# Tuning a minibinder against a DUF4189 protein

The starting design is a 68-residue minibinder that lays a helix and a strand against the β-strands of its target, a DUF4189 domain-containing protein from Hyphomicrobiales. All structures and binding outcomes here are computed, not measured.

Target sequence: MRHLAVALPLLWLADATAPAVKPRILAGPEIIAAFEGKTVAGAYADGLAVKETYAVGGAITYWDPRGEDTGNWSVMNNLFCTFYSSMAGGCFRVVQVSANCFDYYAMTTSPEEALNPTGKSAYTARASVQGMASTCPDELQA

Starting binder: MPDEPDEGGAAFEIEVGDSVFYVEYDPESGSISSLDNIADLTAEERAEFVRKLLERIEAIEEEYEARQ

Co-folded model of the target and the binder:
């Protein structure tokens, strides 16, 4: 049996223009798939480094250069909510800006602003999941 | 992620089972402070806590936006 994979070359030319990954707001199940059981590392908008582990079952281990804390996470209404022992938390829209890069916008930020921010520091934090290469954009390539 | 509070906010209580949690919420920043640790809640209780919290926050945000 001889197979020639020539039948649809012209139809597949349309895929040659596949778009780059566009920012998108994650639904609740997508937030869970991205973050549950994972450690994220990145920075707040002002540049302060941050790392968090989101354990299966809802525990958080938090770190920044000033120290550590613990907390709990939950996903509800397509929001990622975090609570801490000694710090204020929040509920966030999670925007995937590239394959392994996620921006956290406080829930008080509209979906339109989260997708089309008017300034480069509108997010609370930007992070990637450890265990894979970060795809977060460099912010300084003028 | 932590979210730093601005000045001002709303304070309220959330009941989950036999427990009552005191919460402060800043409608400008979205910052949520719980004076009580939710770490001891079961997964089901934590979901109920968050559901009630988001319901209260939605009402607070509607009122805040009306005054802007």
């Amino acid at each position: 049996m001889r197979h020639l994979a020539v039948a649809l070359p012209l139809l597949w030319l349309a895929d040659a223009t596949a778009p780059a990954v566009k920012p998108r707001i994650l639904a609740g199940p997508e937030i869970i798939a991205a973050f549950e059981g994972k450690t994220v590392a990145g920075a707040y908008a002002d540049g302060l480094a941050v790392k968090e582990t989101y354990a299966v079952g809802g525990a958080i281990t938090y770190w920044d250069p000033r120290g550590e804390d613990t907390g709990n996470w939950s996903v509800m209404n397509n929001l990622f909510c975090t609570f801490y022992s000694s710090m204020a938390g929040g509920c966030f829209r999670v925007v995937q800006v590239s394959a392994n890069c996620f921006d956290y916008y406080a829930m008080t930020t509209s979906p339109e602003e989260a997708l089309n921010p008017t300034g480069k520091s509108a997010y609370t934090a930007r992070a990637s999941v450890q265990g894979m290469a970060s795809t977060c954009p460099d912010e300084l390539q003028a | 992620m932590p979210d730093e509070p601005d000045e001002g906010g709303a304070a309220f209580e959330i009941e989950v089972g036999d427990s009552v949690f005191y919460v402060e919420y800043d409608p400008e920043s979205g910052s949520i402070s719980s004076l009580d640790n939710i770490a001891d809640l079961t997964a089901e209780e934590r979901a109920e806590f968050v559901r009630k919290l988001l319901e209260r926050i939605e009402a607070i945000e509607e009122e805040y936006e009306a005054r802007q």

Binder residues I32, I38, F49, V50 and L53 gather around target F83, and I32, in strand 3, also forms a backbone-to-backbone hydrogen bond with target G89. Along the binder's helix, R46 hydrogen-bonds to the backbone of target G57, while V50, R51, L54 and I57 cover a patch that includes target M76 and M107. At the binder's N-terminus, M1 rests against target F92 and A125, and P2 against target Y44.

Each trial makes one mutation in the best binder so far, called the parent, and is compared with it.

## Trial 1: P2W

Problem: How is predicted binding affected by P2W?

Solution: It isn't, really. In the N-terminal loop, proline lies against target Y44, whereas tryptophan meets target T124. The much larger side chain seems to trade one contact for another with no net benefit. The starting design remains the parent.

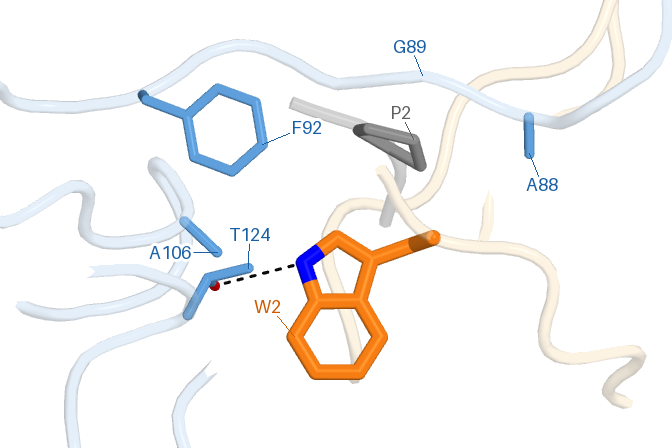
P2W with the old binder overlaid on the new pose, showing the old side chain in gray, the new one in orange and target residues, including F92 and T124, in blue. The close-ups each come from a single predicted structure, whose polar contacts are dashed; the description keeps to bonds found in a majority of the models.

## Trial 2: S31L

Problem: What does S31L do to the binder's modelled binding?

Solution: It impairs predicted binding. Serine in strand 3 only grazes target A88 and G89, while leucine presses against A88. Closer contact does not itself explain the loss, though a bulky group may fit poorly beside the backbone pairing of binder I32 with target G89. Serine stays.

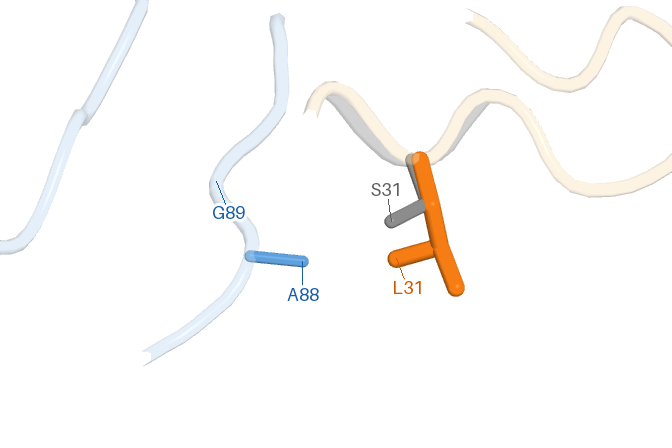
S31L beside target A88 and G89.

## Trial 3: P2S

Problem: Is P2S tolerated without loss of predicted affinity?

Solution: Yes, and predicted affinity even improves. Where proline simply leans on target Y44, serine makes a backbone hydrogen bond to it, nestles against target M87 and hydrogen-bonds to the backbone of target A88. Binder D3 also gains contact with target F92.

Removing the proline ring frees a backbone NH and lets the loop take other shapes. Tryptophan does that too without benefit, so the gain probably comes from the particular contacts that form with serine. The P2S design becomes the parent.

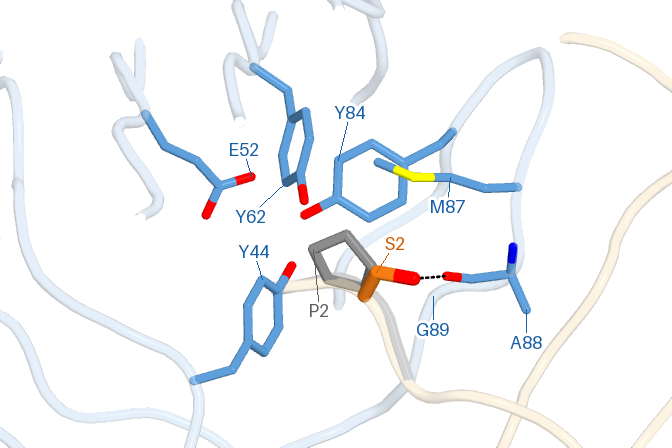
P2S among target residues including Y44, M87 and A88.

## Trial 4: R46M

Problem: Does the R46M variant represent an improvement in computed binding?

Solution: No, it is a predicted regression. Arginine reaches from the helix to hydrogen-bond with the backbone of target G57 and touches target N72. Methionine gives up that bond, keeps N72 and adds target F83. Elsewhere, binder S2 meets target Y84 and binder S33 meets target A88. With a charge and a polar link removed but packing added, the contacts do not single out a cause. The parent keeps arginine.

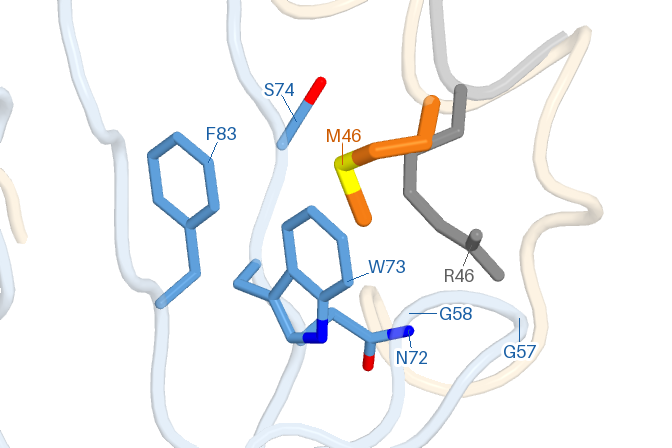
R46M with target residues including G57, N72 and F83.

## Trial 5: S2Q

Problem: What does S2Q do to the modelled interaction with the target?

Solution: Nothing notable; the interaction is predicted to hold. Glutamine preserves the backbone hydrogen bond to target Y44 and the contact with target M87. It loses the bond to target A88 but forms one to target Y62 and lies along Y44. The contacts shared by serine and glutamine, both absent with proline and tryptophan, may be what counts here. Serine is retained.

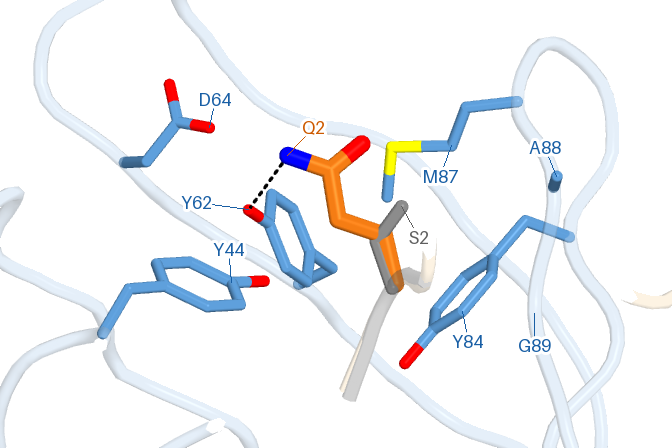
S2Q near target residues including Y44, Y62, M87 and A88.

## Trial 6: M1P

Problem: Should M1P go into an affinity-maturation round?

Solution: Yes; it is predicted to boost binding. In the parent, methionine touches target Y44, V50, E52, F92, Y104 and A125, with backbone hydrogen bonds to target E52, T82 and Y84. Proline lets go of target V50 and E52 but keeps the rest, and binder S2 gains contact with target Y84.

A longer list of contacts is therefore not always favored. The compact ring plausibly suits this aromatic pocket and restrains the end of the chain, while its terminal amine can still donate hydrogen bonds. M1P joins P2S in the parent.

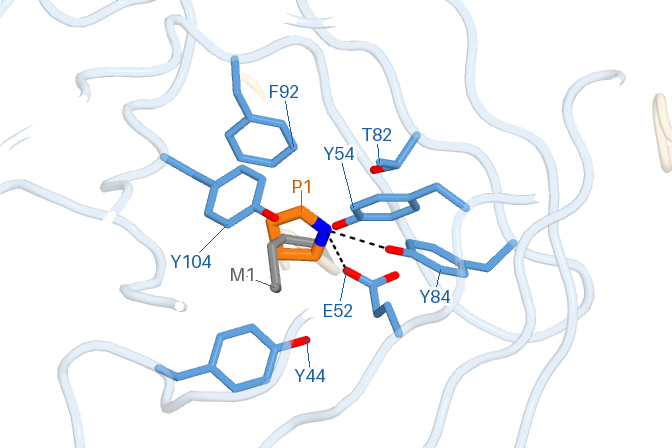
M1P amid target residues including Y44, T82, Y84, F92 and Y104.

## Trial 7: R46L

Problem: How does predicted binding respond to R46L?

Solution: It hardly moves. Leucine cannot make arginine's hydrogen bond to target G57 and settles against target S74 instead, while binder S2 loses touch with target Y84. The G57 bond appears dispensable in this parent, so its loss alone is a doubtful explanation for the R46M result. Arginine stays.

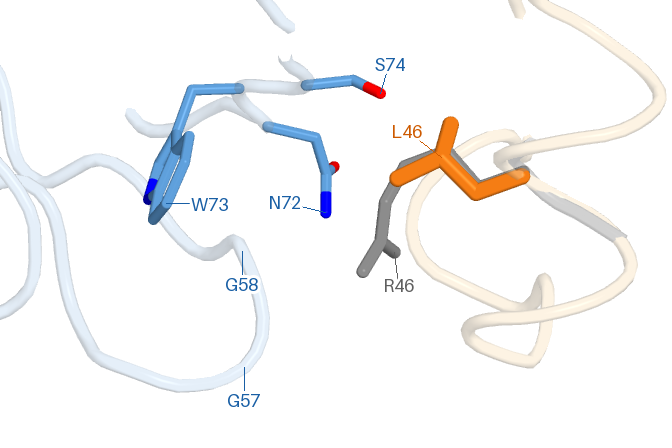
R46L with target residues including G57, N72 and S74.

## Trial 8: I38Q

Problem: What effect does I38Q have on modelled binding?

Solution: It leaves predicted binding essentially unchanged. Like isoleucine, glutamine at this loop position sits against target N72 and F83, although binder S2 slips away from target Y84. Glutamine's methylene groups may supply enough nonpolar surface at this edge of the cluster. The mutation is not carried forward.

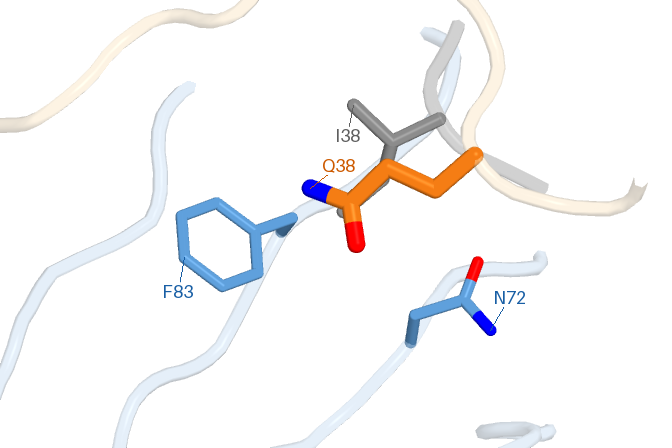
I38Q next to target N72 and F83.

## Trial 9: L53A

Problem: Can the binder take L53A without losing predicted affinity?

Solution: No, predicted affinity falls sharply. Leucine extends from the helix onto target F83, which alanine can scarcely reach. Neighboring binder L54 also gains target C81 and loses target N77. Cutting leucine back to a methyl group likely leaves a hollow in the hydrophobic cluster around the aromatic ring, and may also weaken the binder's own core. Leucine is kept.

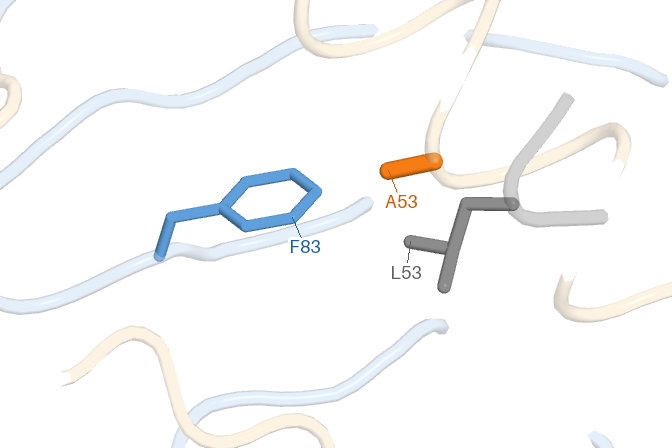
L53A and target F83.

## Trial 10: S34V

Problem: Is the S34V variant an improvement in computed binding to the target?

Solution: Yes, it is a predicted improvement. Serine in strand 3 has no lasting contact with the target, whereas valine reaches target F83. Valine is nonpolar and well suited to strands, so it may both extend the cover over that ring and steady the binder. The gain comes even though binder S2 loses its contact with target Y84. S34V joins M1P and P2S in the parent.

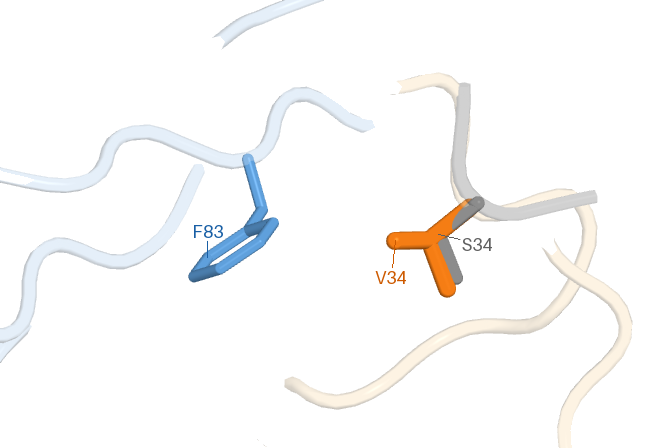
S34V and target F83.

## Trial 11: E65R

Problem: What happens to the modelled interaction with E65R?

Solution: Very little; it is expected to hold. Neither glutamate nor arginine at this late helix position engages the target consistently, which probably explains why even a charge reversal passes unnoticed. The parent is unchanged.

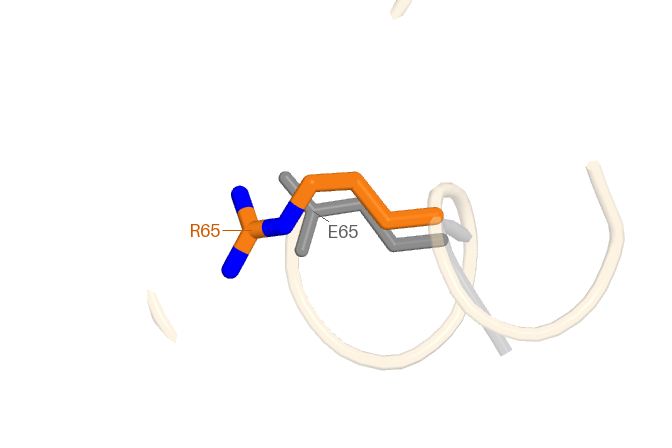
E65R, with no target residue near enough to be drawn.

## Trial 12: Y22D

Problem: Does Y22D belong in an affinity-maturation round?

Solution: It is optional; predicted binding seems unaffected. This strand 2 position makes no sustained contact with the target as either tyrosine or aspartate. Binder L54 picks up target L79, without evident benefit. Tyrosine remains in the parent.

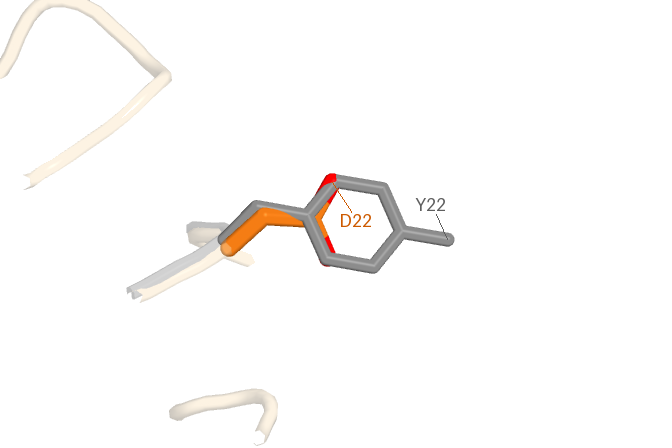
Y22D, with no target residue close enough to appear.

## Trial 13: A47E

Problem: How is computed binding affected by A47E?

Solution: Not appreciably. Alanine on the helix just brushes target M76, while the longer glutamate lies against it, and binder N37 gains a hydrogen bond to target S85. The cost of placing a charge near a nonpolar methionine may offset the added contacts. Alanine stays.

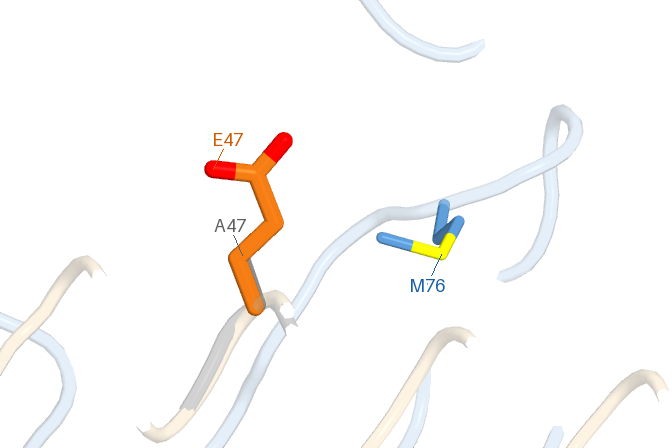
A47E alongside target M76.

## Trial 14: I38L

Problem: What does I38L do to predicted binding?

Solution: It leaves it about the same. Leucine keeps isoleucine's contacts with target N72 and F83, while binder R46 gains target N72 and binder L54 gains target L79. Together with I38Q, this suggests that the loop site accepts medium-sized side chains of differing shape and polarity. The parent keeps isoleucine.

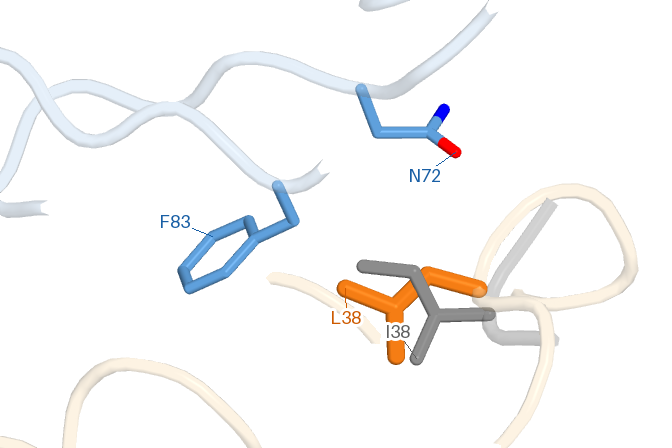
I38L next to target N72 and F83.

## Trial 15: S33E

Problem: Is S33E tolerated without a drop in modelled affinity?

Solution: Yes, with predicted affinity about unchanged. Serine in strand 3 skims target A88, and glutamate makes fuller contact with it. Binder L54 again picks up target L79. As with S31L, more contact with target A88 brings no gain, although here there is no penalty either. The mutation is not adopted.

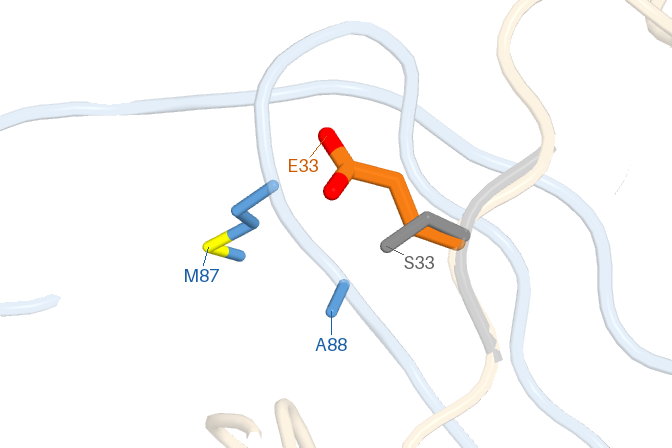
S33E beside target M87 and A88.

## Trial 16: F49L

Problem: Does the F49L variant improve computed binding?

Solution: No; predicted binding is neither better nor worse. Phenylalanine on the helix touches target F83, while leucine has no persistent target contact. Binder L54 gains target L79. The contrast with L53A suggests that the residues around target F83 do not contribute equally, though leucine is also a milder replacement than alanine. Phenylalanine stays.

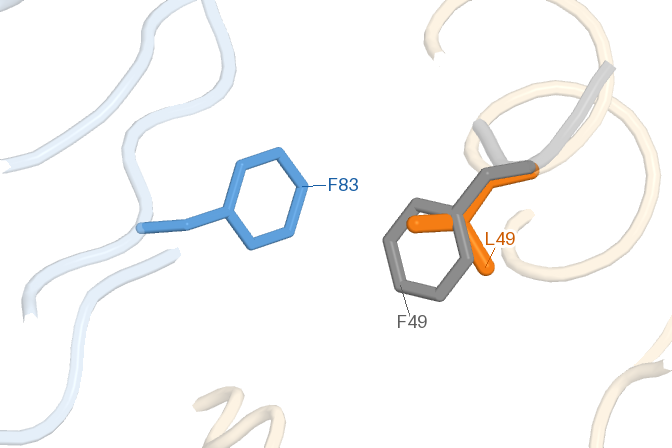
F49L and target F83.

## The resulting design

The best design is the one from trial 10, carrying M1P, P2S and S34V. It is predicted to bind far better than the start, and its interface is modelled with confidence.

Final binder: PSDEPDEGGAAFEIEVGDSVFYVEYDPESGSISVLDNIADLTAEERAEFVRKLLERIEAIEEEYEARQ

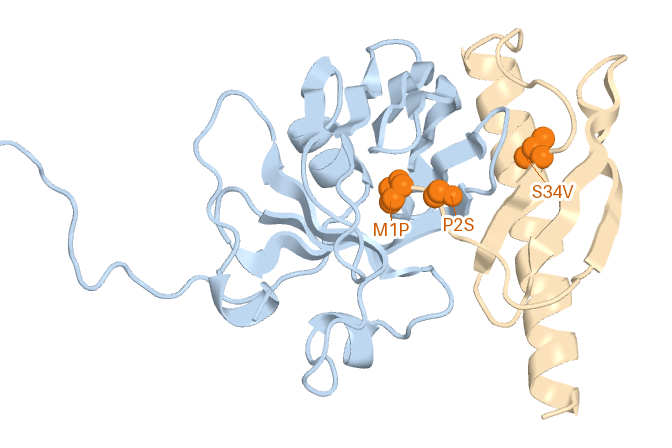
The whole final complex, with the target in pale blue, the binder in pale orange and the side chains that differ from the start as orange spheres.

## What this target wants from a binder

The predictions favor hydrophobic cover around target F83. Keep leucine at binder position 53 and a small branched residue such as valine at 34. Binder I32 and V50 share this patch, I32 pairs with the backbone of target G89, and binder L54 and I57 extend the nonpolar surface to target M107, though no trial tests these residues directly.

At the binder's N-terminus, the predictions favor proline at position 1, among target Y44, F92 and Y104. Position 2 does best with a polar residue, serine or glutamine, that makes a backbone hydrogen bond to target Y44 and rests against target M87.

They disfavor alanine at binder position 53 most strongly, and also leucine at 31 and methionine at 46, although leucine at 46 is tolerated. Binder positions 22, 33, 38, 47, 49 and 65 accept the substitutions tried without predicted gain, even where these add contact with the target.